# Designing an antibody Fv against a Paenibacillaceae glyoxalase/fosfomycin resistance/dioxygenase domain-containing protein

Target: MKRRKTKPQFVISRQSFFVSEHERTLRYYGNLGFSCDESFGFVHRDGFEIIIHETKNTSDIRPNYPSHGQDALDIFSMVNGVESLYEEFKSKGAEFRYQLRITEYGMKEFAIQDPDGYSIGFGESLND

Starting Fv, numbered sequentially along each chain: VH: QVQLVQSGAEVKKPGASVKVSCKASGYTFTDYAISWVRQAPGQGLEWMGWIHPERGQTNYAQKLQGRVTMTTDTSTSTAYMELRSLRSDDTAVYYCARIKGSRSYRFDLWGRGTLVTVSS VL: DIQMTQSPSSVSASVGDRVTITCRASQGIDDKLAWYQQKPGKAPKLLIYAADSLQSGVPSRFSGSGSGTDFTLTISSLQPEDFATYYCQQSDSEPWTFGGGTKVEIK

Structure prediction before any mutation:
């Protein structure tokens, strides 16, 4: 009788960002309703998660916008209830890269920008 | 103010257990992990492990695995460290300390320490 | 485990002197090093983190440098209140380890 080995599975994927000021970044996301871990630099809400790393070296801070074009984002997260999320972030003082819009490929989406210039998009498919 | 307030000194016999408390005030307790660090008389500092209050996640120094338990009570903003099967070389001042970082970790806030003496 | 070796183990110096303390890691730890000051009967106090970042509220006469395996704490002009033991601490891998300490005594 052979023992089955544990089948490998992806459990979670996290984007890692270098930031200039640890507390400022965690305060920005915390004010938007993300859970923030000051000890290890995790920012999370539901299935969305990022890790921040403080750096004094500004060359470590490399947001895709604007260097990689006007459409560049550093993360894109699929969500349910994107209109409600947009209004929540707007009421909480988020800095928007672009406002809620409908795209030609059937997505309703918006993007925010954090204090170091990282852009995070949030979208919901209109295909239903 | 922002502080960690530890329980008082303890005297124990070999084989006993000790539980040291660490009450946080002036900051959001669930935003930070608490580490425990001990210092034997005249010696340097030894990291024991940490606990994060949000989900009770722990990581213990391998040397102490099986003898140490770290817990928290979020309703009182208090962390606890219990060390079992005490030996005379467990005599030390036990500190709680708050972990801060995002890649390079440091202890930015410390309790005053709790002397635990183990003698027969 | 990563061993942290501090030198010297003690130093006698006068007020106004420049004091240099070194810390060597047994393997590369990037910049993941902190420095603490401890006075007798007191808890350690964070001075420097990430090798060279000054903790808020710490006097600017304290500075740190180094990366990889070799690190230095410098007190540019020793003051009477700097009489203490100094420890380095690595956070590259668990167990997080401290150096053996450097006792600074005022001559």
């Amino acid at each position: 009788m052979k023992r089955r080995k544990t089948k490998p599975q992806f459990v979670i994927s996290r984007q890692s960002f270098f930031v200039s000021e640890h507390e400022r970044t965690l305060r920005y996301y915390g004010n938007l309703g993300f859970s923030c871990d000051e000890s290890f630099g995790f920012v999370h809400r539901d299935g969305f998660e990022i890790i921040i790393h403080e750096t004094k070296n500004t060359s470590d801070i490399r947001p895709n916008y604007p260097s990689h074009g006007q459409d560049a984002l550093d993360i894109f997260s699929m969500v349910n209830g994107v209109e409600s999320l947009y209004e929540e972030f707007k009421s909480k003082g988020a800095e928007f890269r672009y406002q809620l819009r409908i795209t030609e490929y059937g997505m309703k989406e918006f993007a925010i920008q954090d204090p170091d210039g990282y852009s995070i998009g949030f979208g919901e498919s209109l295909n239903d | 103010q922002v502080q960690l307030v530890q329980s008082g000194a303890e005297v124990k016999k070999p084989g006993a257990s000790v539980k040291v408390s660490c009450k946080a005030s002036g900051y959001t307790f669930t935003d930070y992990a608490i580490s425990w660090v001990r210092q034997a008389p005249g010696q340097g500092l030894e990291w024991m492990g940490w606990i994060h209050p949000e989900r009770g996640q722990t990581n213990y120094a391998q040397k102490l695995q099986g003898r140490v338990t770290m817990t928290t009570d979020t309703s009182t903003s208090t962390a606890y460290m219990e060390l079992r099967s005490l030996r005379s070389d467990d005599t030390a001042v036990y500190y709680c300390a708050r972990i801060k970082g995002s890649r390079s970790y440091r202890f930015d806030l410390w309790g005053r320490g709790t002397l635990v003496t183990v003698s027969s | 485990d990563i061993q942290m070796t501090q030198s010297p183990s003690s130093v006698s110096a006068s007020v106004g002197d420049r004091v240099t303390i070194t810390c060597r890691a047994s393997q590369g730890i990037d910049d993941k090093l902190a420095w603490y000051q401890q006075k007798p009967g007191k808890a350690p106090k964070l001075l420097i983190y990430a090798a060279d970042s000054l903790q808020s509220g710490v006097p600017s006469r304290f500075s740190g440098s180094g990366s990889g395996t070799d690190f230095t704490l410098t007190i540019s002009s020793l003051q009477p209140e700097d009489f203490a033991t100094y420890y380095c601490q690595q956070s590259d891998s668990e167990p997080w380890t401290f150096g053996g300490g450097t006792k600074v005594e005022i001559k």

All structures and outcomes here are computational predictions, not measurements.

## Mutant 1

Problem: Is heavy Y105V + light Y49L + light D52Y predicted to hurt the starting design's grip on the target?

Solution: Yes, severely, and no reliable pose emerges. In the starting design, heavy Y105 in CDR-H3 rests against target F40, light Y49 in the framework grazes target E54, and light D52 in CDR-L2 forms a salt bridge with target K56. Tyrosine cannot supply that charge, but any of the changes could be responsible.

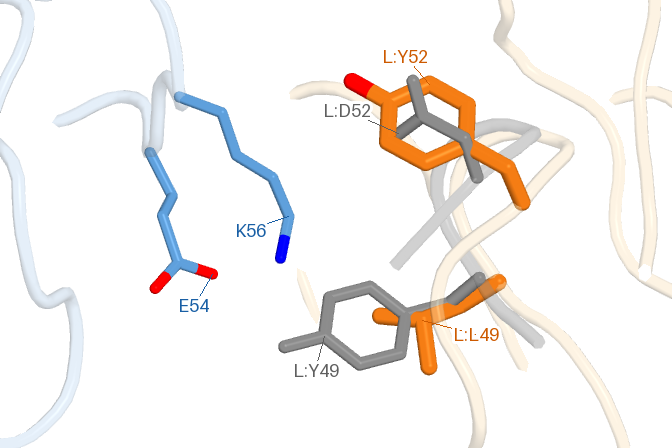
Light D52Y and Y49L near target E54 and K56, with old side chains gray, new ones orange and target residues blue. These views use one predicted model apiece and draw its polar contacts as dashes; the text goes by what most predictions agree on, which may be fewer bonds.

## Mutant 2

Problem: How would heavy S102D change the predicted interaction?

Solution: It would strengthen it, making this the running best. The CDR-H3 serine hydrogen-bonds to target H22, H53 and E54. Aspartate lies against target H22 and E54, pairing backbones with the latter despite their like charges. Heavy K100 loses its packing on target E23 but gains a salt bridge to E38, while heavy E54 gains a hydrogen bond to target S35. The benefit may come from this wider rearrangement.

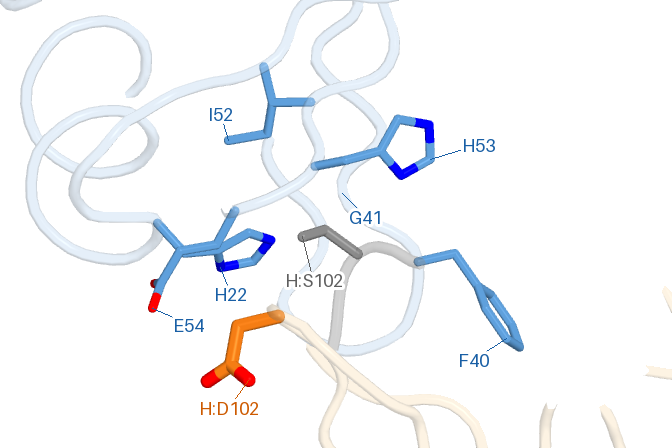
Heavy S102D among target H22, H53 and E54.

## Mutant 3

Problem: Any predicted binding penalty from heavy D102S + Y105V + R106A?

Solution: None; it is a bonus, and all three changes carry forward. The restored serine only brushes target H22 and E54, but removes the like-charge pairing. Valine keeps tyrosine's contact with target F40, and heavy position 106 makes no lasting contact either way. Light W96 now reaches target F40, perhaps because valine leaves room, and heavy R55 hydrogen-bonds to target H44. No single change can take the credit.

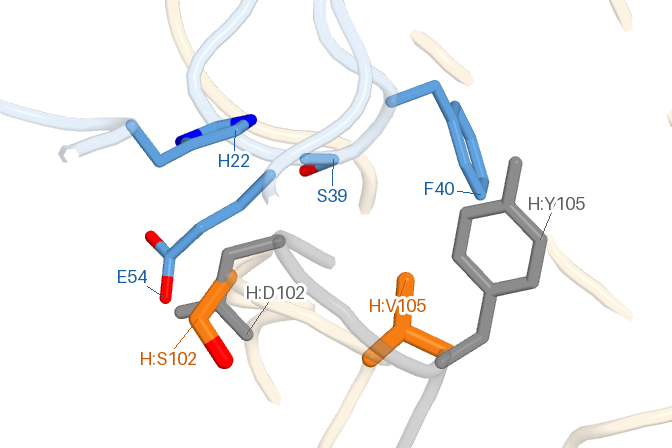
Heavy D102S and Y105V beside target H22, F40 and E54.

## Mutant 4

Problem: Is heavy Y32H + I99T + R103N expected to keep, gain or lose binding?

Solution: It is likely to lose a great deal, with no dependable pose. In the running best, heavy Y32 in CDR-H1 lies against target E38. In CDR-H3, I99 covers target S39 and F40, and R103 runs along target E54 and K56. All three replacements are smaller and may leave these surfaces poorly covered.

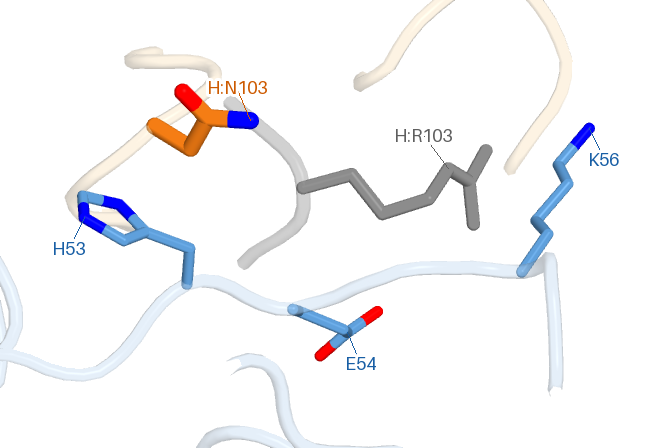
Heavy R103N, laid onto the earlier pose, near target H53, E54 and K56.

## Mutant 5

Problem: Classify the predicted binding of heavy Y32F + W50S + R103N as increased, decreased or unchanged.

Solution: Greatly decreased, and the model cannot settle on a pose. Phenylalanine keeps the ring beside target E38, but serine removes the large CDR-H2 ring that meets target F40, and asparagine again shortens the side chain by target E54. Either loss is a plausible cause.

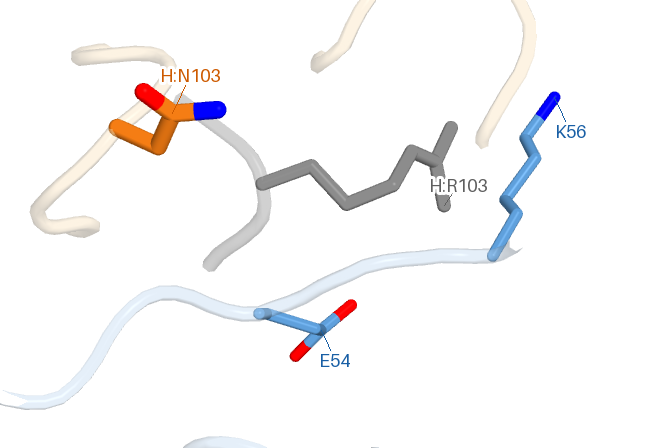
Heavy R103N, laid onto the earlier pose, beside target E54 and K56.

## Mutant 6

Problem: True or false: heavy K100I + G101P is predicted to outperform the running best.

Solution: False; it falls far short and has no credible pose. Heavy K100 forms salt bridges with target E23 and E38, while heavy G101 bonds through its backbone to target H22 and E38. Isoleucine has no charge, and proline restricts the backbone and lacks an amide hydrogen, so both probably suit this polar site badly.

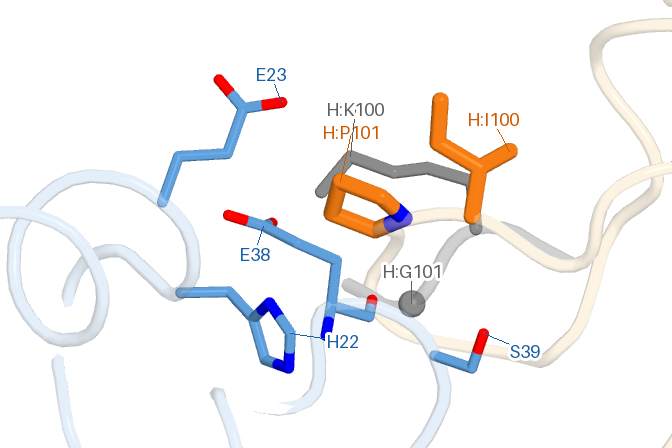
Heavy K100I and G101P, laid onto the earlier pose, among target H22, E23, E38 and S39.

## Mutant 7

Problem: Would heavy E54P hurt the modelled grip?

Solution: Yes, it would weaken binding. This CDR-H2 glutamate touches target H44, whereas proline finds no lasting partner. Neighbouring heavy R55 also loses its hydrogen bond and packing with target H44, suggesting that proline disturbs the loop beyond its own position.

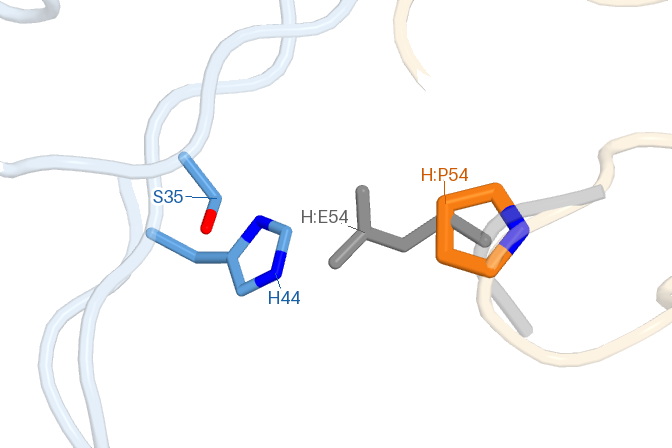
Heavy E54P near target S35 and H44.

## Mutant 8

Problem: How would heavy D31N + heavy Y32P + light D52R change the predicted interaction?

Solution: It would weaken it sharply, leaving the pose uncertain. Heavy D31 pairs backbones with target E38, and heavy Y32 leans on the same residue; proline could upset both contacts. Light R52 would also put a positive charge where aspartate attracts target K56. These effects cannot be separated.

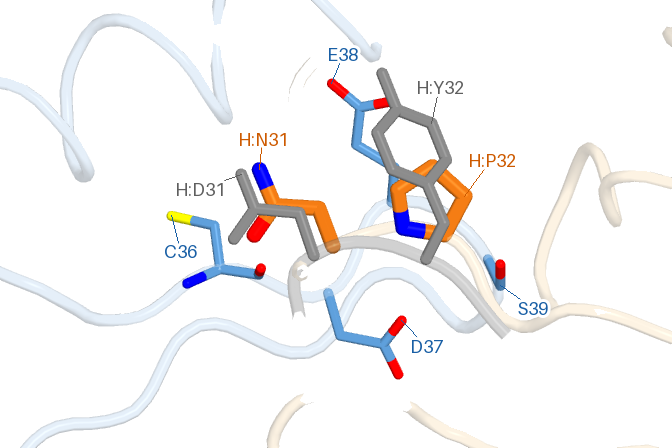
Heavy D31N and Y32P along target C36, D37, E38 and S39.

## Mutant 9

Problem: Any predicted penalty from heavy Y32R + A33Y + W50V?

Solution: Yes, a large one, with no trustworthy pose. Heavy A33 makes a backbone hydrogen bond to target S39 and, like heavy W50, sits against target F40. Tyrosine may crowd this spot while valine underfills it. Arginine could in principle attract target E38, but does not rescue the combination.

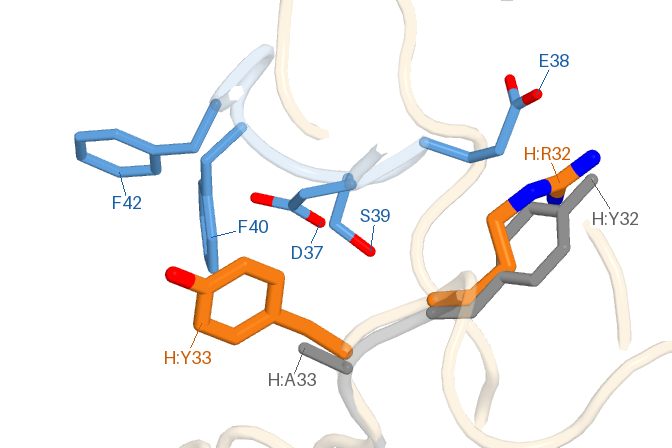
Heavy Y32R and A33Y, laid onto the earlier pose, beside target E38, S39 and F40.

## Mutant 10

Problem: Is heavy D31G + S102T + R103K expected to keep, gain or lose binding?

Solution: It is likely to lose binding. Glycine preserves the backbone bond to target E38, and threonine meets target H22 and E54 more fully than serine. Lysine keeps arginine's contact with target E54 but leaves K56, and heavy K100 stops packing on target E23. These mixed shifts do not clearly explain the decline.

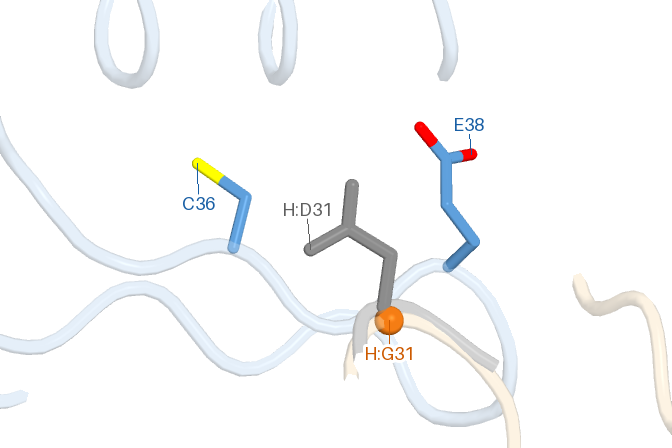
Heavy D31G beside target C36 and E38.

## Mutant 11

Problem: Classify the predicted binding of heavy I99L + light D52E as increased, decreased or unchanged.

Solution: Greatly decreased. Leucine keeps the backbone bond to target S39 and the contact with F40, but no longer nestles against S39. Glutamate, though still negative, loses the salt bridge to target K56. Both changes are chemically mild, so shape and length appear to matter at one or both sites.

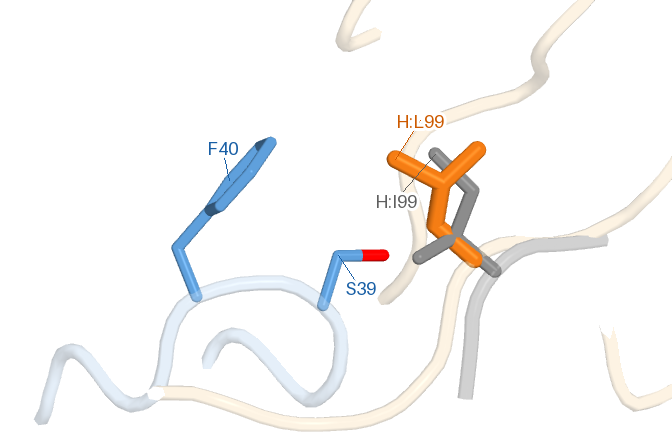
Heavy I99L beside target S39 and F40.

## Mutant 12

Problem: True or false: heavy A33Y + I99Y is predicted to outperform the running best.

Solution: False; it does far worse and finds no convincing pose. Both original residues hydrogen-bond to target S39 through the backbone and flank target F40. Two bulky rings probably hold the binder too far away for those bonds to form.

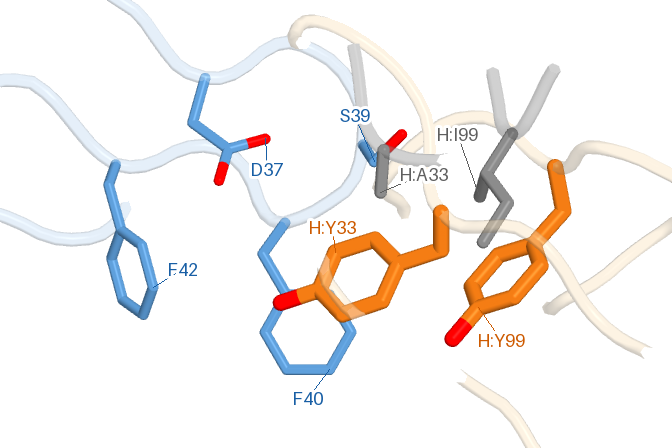
Heavy A33Y and I99Y around target S39 and F40.

## Mutant 13

Problem: Would heavy S102Q + R103K hurt the modelled grip?

Solution: Yes, it would weaken binding. Glutamine, like serine, only skims target H22 and E54. Lysine still touches target E54 and K56, while heavy K100 loses its packing on target E23. The contacts explain little, though R103K is shared with mutant 10, hinting that charge alone cannot replace arginine.

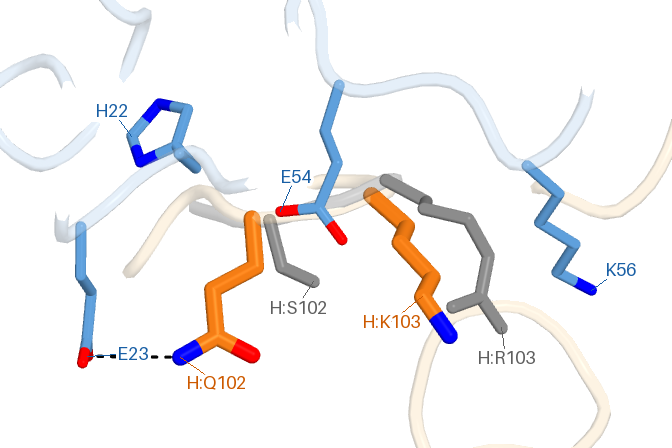
Heavy S102Q and R103K near target H22, E23, E54 and K56.

## Mutant 14

Problem: How would heavy R103Y change the predicted interaction?

Solution: It would weaken it drastically, and the pose becomes unreliable. This lone change shows that the position matters, even though arginine sits near the like-charged target K56. Given the asparagine and lysine mutants too, arginine's reach and broad, charged tip probably suit the surface around target E54.

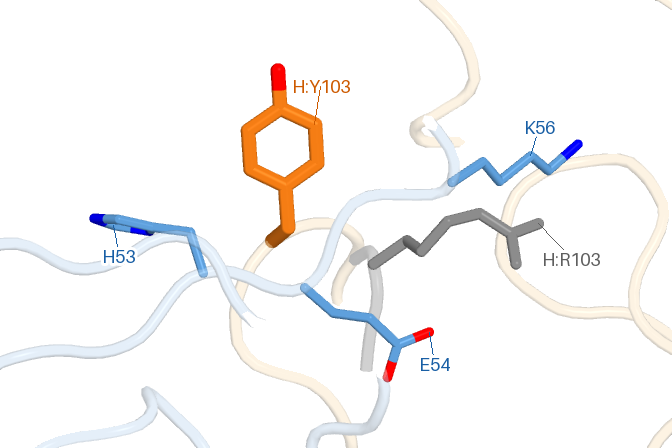
Heavy R103Y, laid onto the earlier pose, near target H53, E54 and K56.

## Mutant 15

Problem: Any predicted penalty from heavy D31M + light S53G?

Solution: None; it is a bonus, and this becomes the running best. Methionine keeps the backbone bond to target E38 and adds side-chain packing against target C36 and E38. It also removes a negative charge from beside an acidic stretch. Light position 53 in CDR-L2 has no lasting contact before or after, so methionine is the likelier contributor, though it is not tested alone.

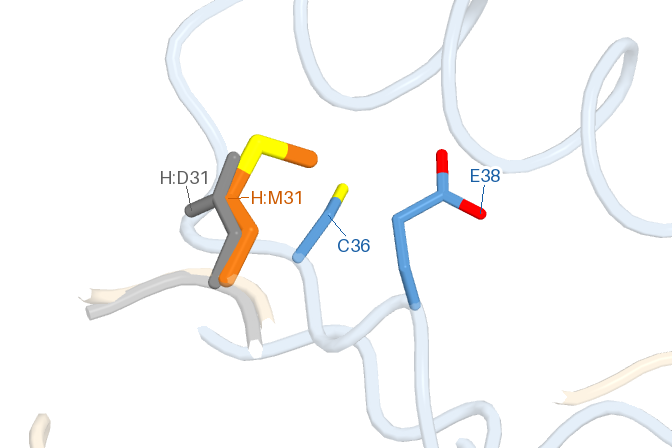
Heavy D31M beside target C36 and E38.

## Mutant 16

Problem: Is heavy M31V + heavy A33L + light W96Y expected to keep, gain or lose binding?

Solution: It is likely to lose much of it, with no firm pose. Valine may fall short of target C36, which methionine reaches. Around target F40, leucine enlarges the snug alanine and tyrosine shrinks the CDR-L3 tryptophan. Any of these could spoil the fit.

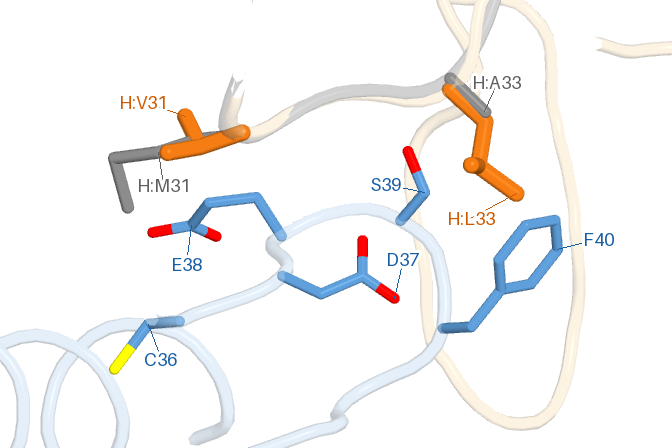
Heavy M31V and A33L, laid onto the earlier pose, along target C36 to F40.

## What the target wants

The overall best is mutant 15, carrying heavy D31M + Y105V + R106A and light S53G. It is predicted to bind far better than the start, with moderate confidence in its interface.

Final design: VH: QVQLVQSGAEVKKPGASVKVSCKASGYTFTMYAISWVRQAPGQGLEWMGWIHPERGQTNYAQKLQGRVTMTTDTSTSTAYMELRSLRSDDTAVYYCARIKGSRSVAFDLWGRGTLVTVSS VL: DIQMTQSPSSVSASVGDRVTITCRASQGIDDKLAWYQQKPGKAPKLLIYAADGLQSGVPSRFSGSGSGTDFTLTISSLQPEDFATYYCQQSDSEPWTFGGGTKVEIK

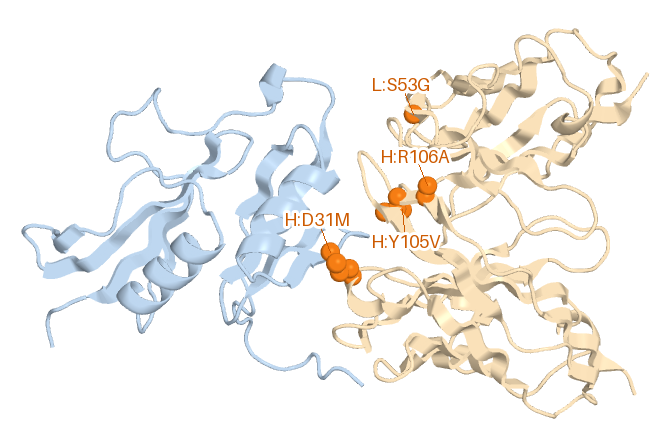
The final complex, with the target pale blue, the binder pale orange and side chains that differ from the start as orange spheres.

The predictions favor a close-fitting pocket for target F40, lined by heavy A33, W50, H52, I99 and V105 and light W96. Heavy positions 31, 33, 99 and 101 hold target E38 and S39 through backbone hydrogen bonds, which seems to call for a small residue at 33, isoleucine at 99 and glycine at 101. Heavy M31 adds flexible, nonpolar contact with target C36, and heavy Y32 covers E38.

Around this core, they favor specific polar partners: heavy H52 for target D37, heavy K100 for target E38, heavy E54 and R55 for target H44, R55 also for target E49, heavy R103 along target E54 to K56, and the short light D52 for target K56.

They disfavor proline in the contacting loops, extra bulk at heavy 33 or 99, shrinking heavy W50, and replacing heavy R103 or light D52, even with the same charge. Only heavy E54P and R103Y are shown to be harmful in isolation; the other cautions are inferred from combined changes.